# Side-chain swaps in a calmodulin minibinder

Target, the eukaryotic calcium sensor calmodulin: MNISEFKEAFSLFDKDGDGCITTKELGTVMRSLGQNPTEAELQDMINEVDADGNGTIDFPEFLNLMARKMKDTDSEEELKEAFRVFDKDQNGFISAAELRHVMTNLGEKLTDEEVDEMIREADVDGDGQINYEEFVKVMMAK

Starting binder, 66 residues: PSEEEEARQTESLLVLVVHFLERGQLDDAFFVVNEFAEYLRRARGASSHARVVLLGLRLYVKAKRQ

This is the structural model for those sequences.
């Protein structure tokens, strides 16, 4: 399954194009994606995402439900391996300047203040270096 | 969103991004990251934890494109 399939299925039931489907449609949407939830599973999903009881589910909430079906990966080691690409010296750190440069080049509309805040949160020691192995542990903390 | 809803969305984002990148589905991973970033901006300020996770996932996706 991929995001395009999720979006197409969700869009068929998004009557007003407002980014929401009804809780009554959840089972049909999931079955169109090849899922076969029981009625009990559907009710549990609805109770979890429809906290205000308005009978609607937005697309981020739908993605939350689908993520529960996909959880089967050791995320910590995968993230550490990926971040090693930015560690030119292979010393376990990424410079704050390199981080800022990467975030700017992602095409994100981050202000300089937002970038500085993110760097400050990631740069635990405040030394201009980010220990990405510790950073990954922070990401995975709840 | 409440702190509990934000924590659930943050965990789901991490799970989905890792899932798609392990399968080589880079465009799907980018889409999920961008949807979450937009969601947090509309929700009037994310917690420090959610911002840290979003930063890390943006870096992760960038690393895998190289």
């Amino acid at each position: 399954m991929n995001i395009s399939e999720f979006k197409e299925a969700f869009s068929l039931f998004d009557k007003d194009g407002d980014g929401c489907i009804t809780t009554k449609e959840l089972g049909t949407v999931m079955r169109s994606l090849g899922q076969n939830p029981t009625e009990a599973e559907l009710q549990d999903m609805i109770n979890e995402v429809d906290a205000d009881g308005n009978g609607t589910i937005d697309f981020p909430e739908f993605l939350n439900l689908m993520a529960r079906k996909m959880k089967d990966t050791d995320s910590e080691e995968e993230l550490k391996e990926a971040f090693r690409v930015f560690d030119k010296d292979q010393n376990g750190f990424i410079s704050a300047a390199e981080l800022r440069h990467v975030m700017t080049n992602l095409g994100e509309k981050l202000t300089d203040e937002e970038v500085d805040e993110m760097i400050r949160e990631a740069d635990v020691d405040g030394d201009g270096q980010i220990n990405y192995e510790e950073f990954v542990k922070v990401m995975m903390a709840k | 969103p409440s702190e509990e809803e934000e924590a659930r969305q943050t965990e789901s984002l991490l799970v989905l991004v890792v899932h798609f990148l392990e399968r080589g589905q880079l465009d799907d991973a980018f889409f999920v990251v961008n949807e979450f970033a937009e969601y947090l901006r509309r929700a009037r300020g994310a917690s420090s934890h959610a911002r840290v996770v979003l930063l890390g996932l943006r870096l992760y996706v960038k690393a895998k494109r190289q």

The site spans both lobes of calmodulin and the linker between them. Binder helix 1 runs along the target from P60 in the N-terminal lobe to E78 just beyond the linker. Helix 2 lies against the start of the target chain, around I3 and K7. Helix 3 occupies the hydrophobic pocket of the C-terminal lobe, lined by target F83, F86, M103, M118, F135 and M139.

All structures and binding outcomes here are computed from modelled interfaces, not measured. Each candidate makes one or two swaps in the baseline, the best binder up to that point, and is compared with it.

## Contacts across the two lobes

R8Y replaces a helix 1 arginine that only grazes target E48 and N64. On this prediction, the swap would make binding weaker. The variant cannot be placed reliably, so its contacts are unknown. Losing a positive charge near an acidic target may matter even where direct contact is slight.

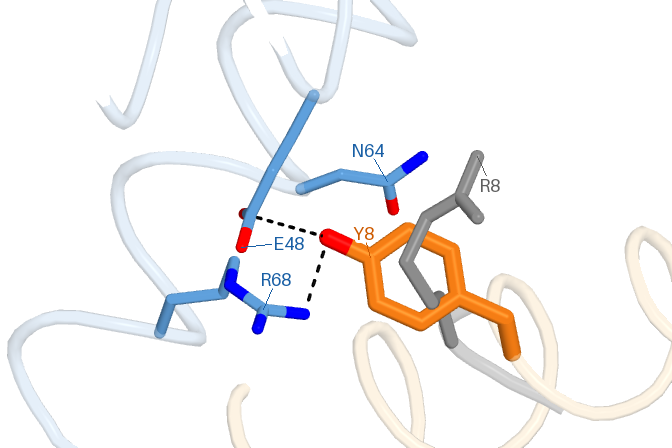
R8Y beside target E48, N64 and R68, with the old side chain in gray, the new one in orange and target residues in blue. Throughout, dashed lines are the polar contacts of just the one model drawn; only those that persist from model to model count as bonds in the text.

Y60E changes a helix 3 tyrosine that hydrogen-bonds to target E78 and rests against L79 and A82. What follows for predicted binding is impairment, with no dependable model of the complex. Glutamate probably gives up the ring's packing while bringing a negative charge close to target E78.

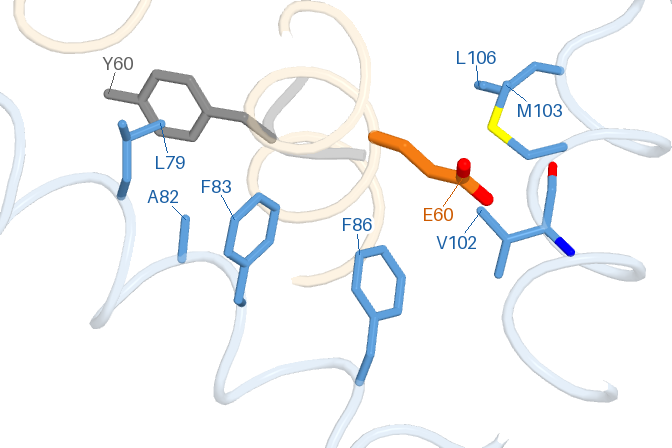
Y60E laid onto the earlier design's pose, with target L79, A82, F83 and F86.

Y39R puts arginine in place of a helix 2 tyrosine that leans on target P60. The variant's computed affinity comes out behind the baseline's, and its position on the target is uncertain. Aromatic rings stack well against proline, which a flexible, charged side chain may not reproduce.

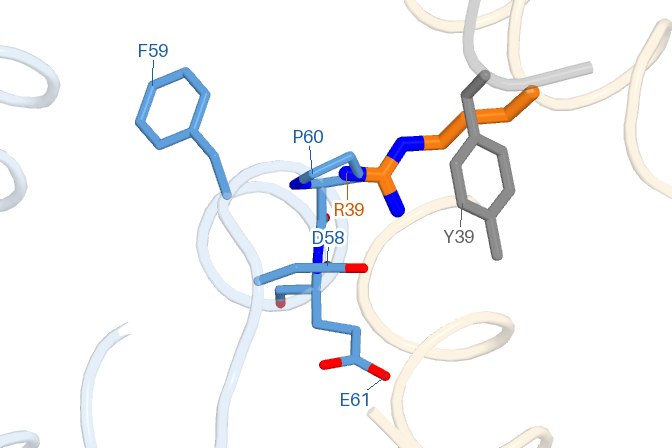
Y39R laid onto the earlier design's pose, near target D58, F59, P60 and E61.

V18L+H49R alters a helix 1 valine touching target T73, S75 and E78, and a helix 3 histidine that contacts target M139 and hydrogen-bonds to the A141 backbone. The pair is predicted to weaken binding. No clear binding arrangement emerges, and the loss cannot be assigned to either swap.

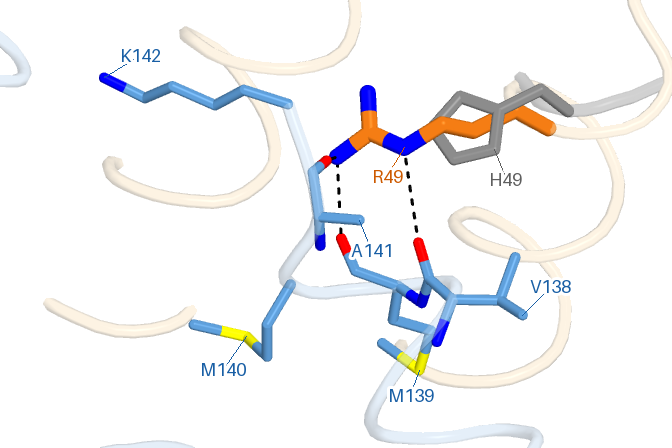
H49R with target residues V138 through K142.

## The linker and the C-terminal lobe

E22K reverses the charge of a helix 1 glutamate that hydrogen-bonds to target T73 and sits against the similarly charged E78. The result is a large enhancement of predicted binding, and E22K enters the baseline. The lysine forms salt bridges with target D72 and D74 while still touching E78. The likely reason is that attraction replaces repulsion along this acidic stretch.

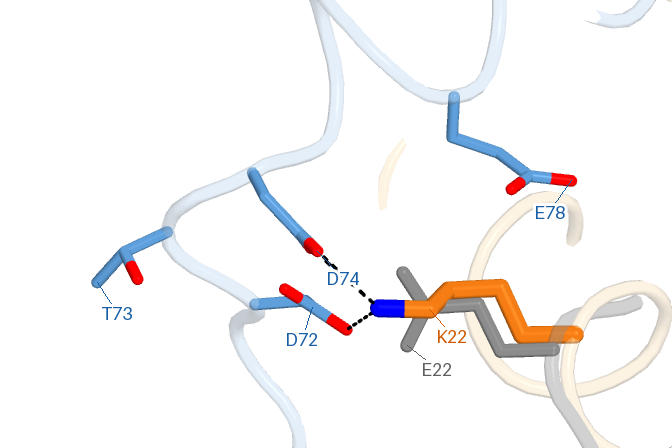
E22K among target D72, T73, D74 and E78.

V18L+G56A enlarges both the valine, which now rests on target S75, and a helix 3 glycine that scarcely reaches target F83, F135 and M139. Set against the baseline, modelled affinity comes out far behind. There is no trustworthy structure to inspect. Crowding at either position is plausible, but this candidate does not separate them.

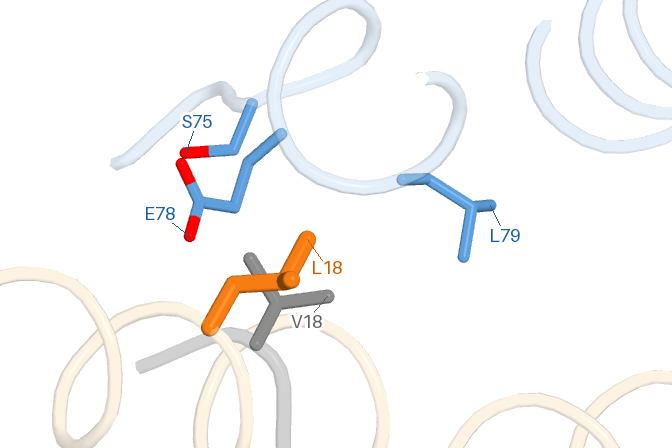
V18L beside target S75, E78 and L79.

H49I replaces the histidine that lies on target M139 and bonds to the A141 backbone. On this prediction, binding would be much weaker. The binder finds no convincing placement. Isoleucine has no side-chain hydrogen-bonding group and branches close to the backbone, so either histidine's polarity or its flat shape may matter at the target's C terminus.

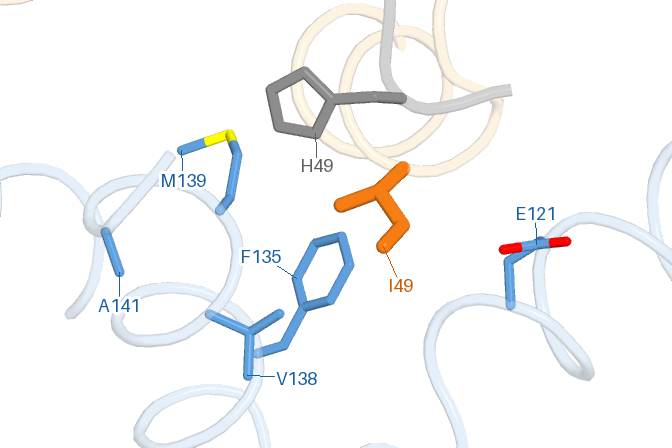
H49I with target F135, V138, M139 and A141.

A63F changes a helix 3 alanine nestled against target A82 and F86. Severe impairment of predicted binding follows, and the new contacts cannot be established. The methyl group probably fills the available space already, leaving a phenyl ring to push the helices apart.

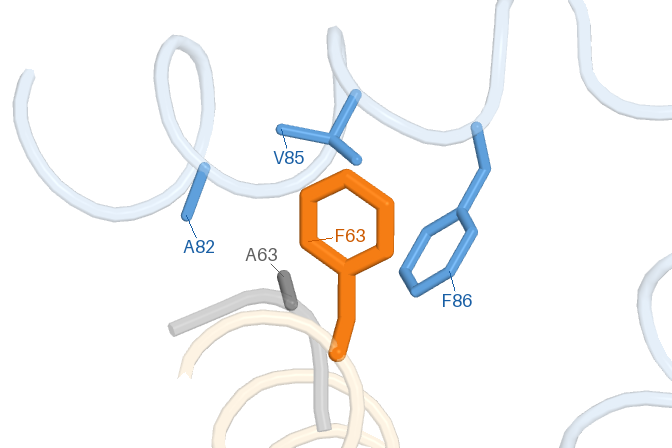
A63F laid onto the earlier design's pose, facing target A82, V85 and F86.

## Along helix 1 and its partner helices

V15K puts a charge where a helix 1 valine meets target A67 and K71. The variant's expected affinity falls behind the baseline's. The lysine only brushes target A67 and M70, and the salt bridge from binder E11 to target K71 disappears, although binder L16 gains contact with M70. A compact nonpolar group seems to suit this spot better than a positive charge beside a target lysine.

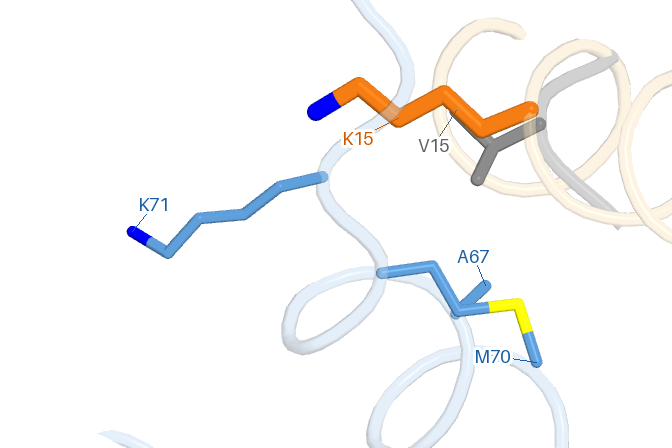
V15K next to target A67, M70 and K71.

L16I+H49I reshapes a helix 1 leucine lying against target L63 and A67, and again replaces the histidine at target M139 and A141. Together the swaps are predicted to make binding much weaker, and the complex is poorly defined. H49I alone already carries a large penalty, so little can be learned about L16I.

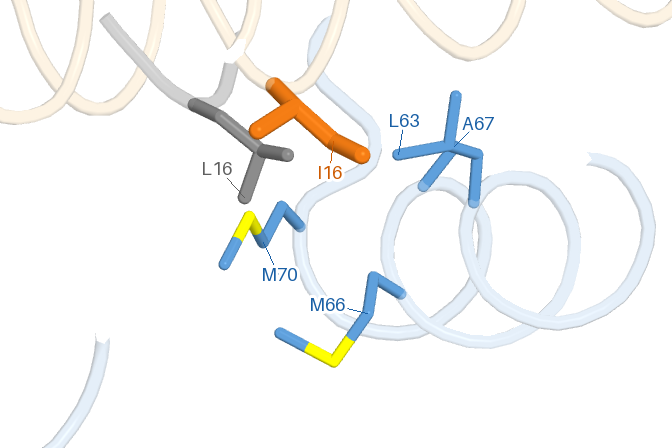
L16I among target L63, M66, A67 and M70.

V18L+E35D lengthens the valine at target S75 and shortens a helix 2 glutamate in marginal contact with target P60. Computed binding is heavily impaired, with no reliable contacts to explain why. Every candidate carrying V18L has fallen behind, which casts suspicion on it, but it is never tested alone.

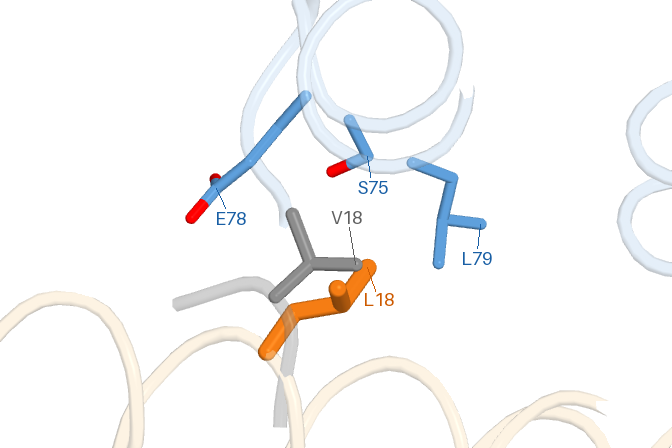
V18L with target S75, E78 and L79.

L13Y+K62A swaps a helix 1 leucine with no consistent target contact and a helix 3 lysine lying across target V102 and L106. Predicted affinity comes out ahead, and both swaps join the baseline. The tyrosine reaches target L63, while the alanine only skims F86, V102 and L106. Binder Q9 gains hydrogen bonds to target N64 and the P60 backbone, and binder R8 loses a salt bridge to target E48. The benefit could come from the added packing, from removing a charge at a hydrophobic rim, or from both.

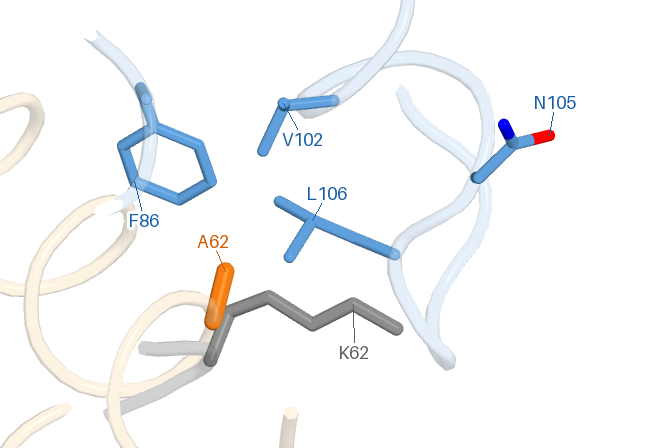
K62A facing target F86, V102, N105 and L106.

V18K+F31S replaces the valine, here touching target S75, E78 and L79, and a helix 2 phenylalanine resting on target I3 and K7. On this prediction, the pair would weaken binding. The lysine hydrogen-bonds to target S75 but makes no salt bridge, and the serine hardly reaches I3. Binder Y60 also loses its hydrogen bond to target E78. Reduced packing at either swapped position could account for the decline.

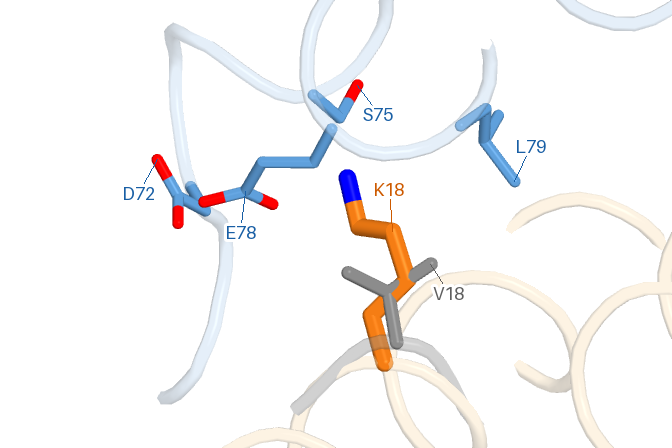
V18K near target D72, S75, E78 and L79.

## The hydrophobic faces of the lobes

G56I adds a branched side chain where the helix 3 glycine makes only faint contact with target F83, F135 and M139. What follows is a large loss of predicted binding. The isoleucine does settle against target F83, but binder L57 leaves target M139, binder H49 loses its bond to target A141, and binder Y13 leaves target L63. The extra bulk probably shifts the helix at the expense of contacts elsewhere.

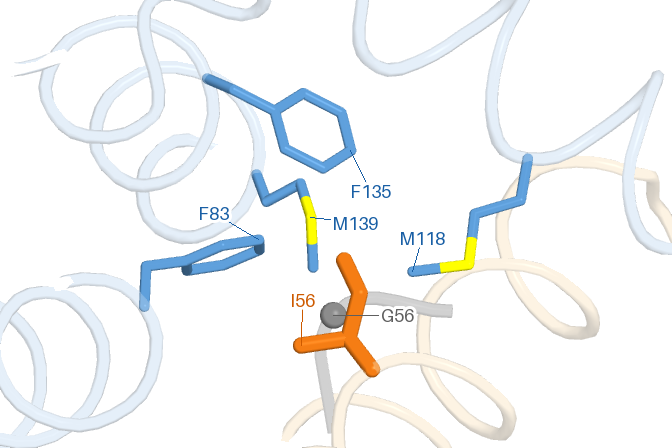
G56I among target F83, M118, F135 and M139.

V32L extends a helix 2 valine that touches target I3. The variant's modelled affinity comes out ahead of the baseline's, so V32L is carried forward. The leucine contacts target F6, binder F20 moves from target I3 to F6, and binder L16 gains target M70. The longer side chain appears to help gather a hydrophobic cluster against the N-terminal lobe, outweighing lost packing at target N2 and N64.

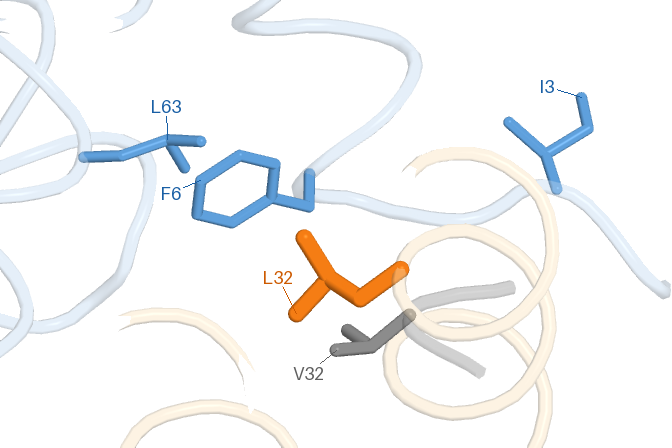
V32L with target I3, F6 and L63.

F20D+L55V replaces a helix 1 phenylalanine on target F6 and M70 and a helix 3 leucine on target L110 and M118. Binding is predicted to be about the same, and the baseline stands. The aspartate and binder Q25 hydrogen-bond to the backbone of target M1, while binder L16 takes up contact with target F6. The valine meets target M118 and F135. These contacts may offset the missing ring, though opposing effects of the two swaps could also cancel.

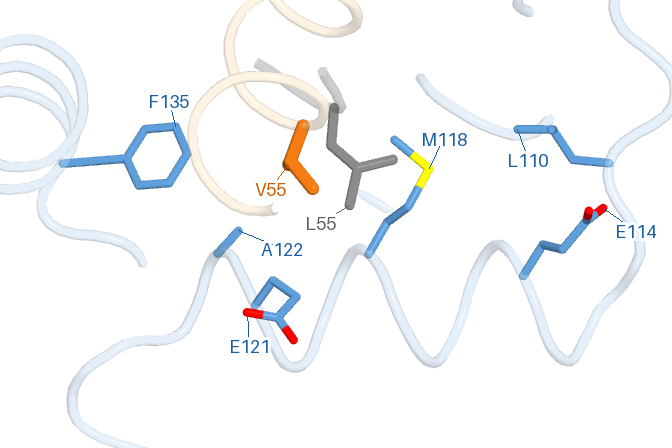
L55V among target L110, M118, E121 and F135.

L55W places a much larger side chain at the same leucine, beside target L110 and M118. There is essentially no net effect on computed binding, and the swap is not kept. Tryptophan contacts target L99, M103, M118 and F135. This methionine-rich pocket seems adaptable enough to accept extra bulk without rewarding it.

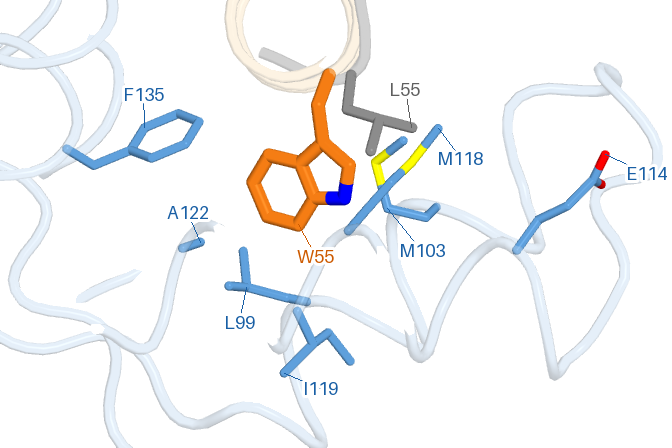
L55W among target L99, M103, M118 and F135.

## The whole interface

The best design of the series is L13Y+E22K+V32L+K62A. Its predicted binding is far better than that of the starting binder, and its interface is modelled with confidence.

Final sequence: PSEEEEARQTESYLVLVVHFLKRGQLDDAFFLVNEFAEYLRRARGASSHARVVLLGLRLYVAAKRQ

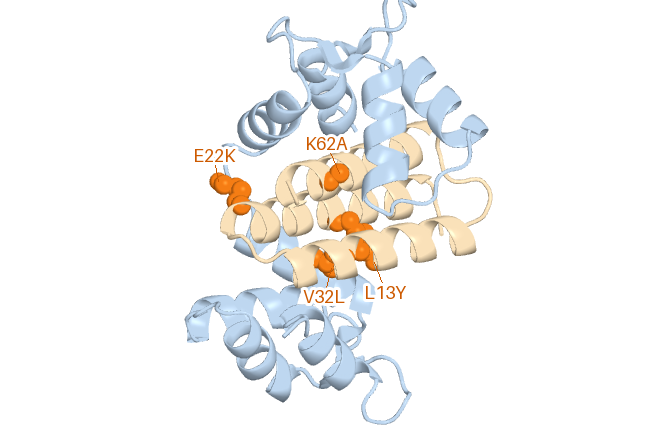
The final complex, with the target in pale blue, the binder in pale orange and the side chains changed by L13Y+E22K+V32L+K62A as orange spheres.

At the linker, the predictions favor a positive side chain at binder position 22, facing target D72 and D74. This is the strongest single gain in the series. The preference is local, since V15K and Y39R both add positive charge and both lower predicted affinity.

On the N-terminal lobe, they favor nonpolar packing: leucine over valine at binder position 32 against target F6, with binder V15, L16 and F31 covering nearby surface. Tyrosine at 13 and alanine at 62 are supported only as a pair. Binder R8 and Y39 are preferred to the replacements tried, whereas F20 can give way to aspartate, at least alongside L55V.

In the C-terminal lobe, binder L59 sits among target F83, F86, L99 and M118, although no swap tests it. The predictions favor keeping binder Y60 against target E78 and L79, and binder H49 at target M139. Binder position 55 tolerates hydrophobic side chains of different sizes, while 56 and 63 do best kept small, as glycine and alanine.

The changes to avoid, on these predictions, are bulk at binder positions 56 and 63, negative charge at 22 and 60, and isoleucine at 49. Valine remains the safer choice at binder position 18, though the evidence there comes only from paired swaps.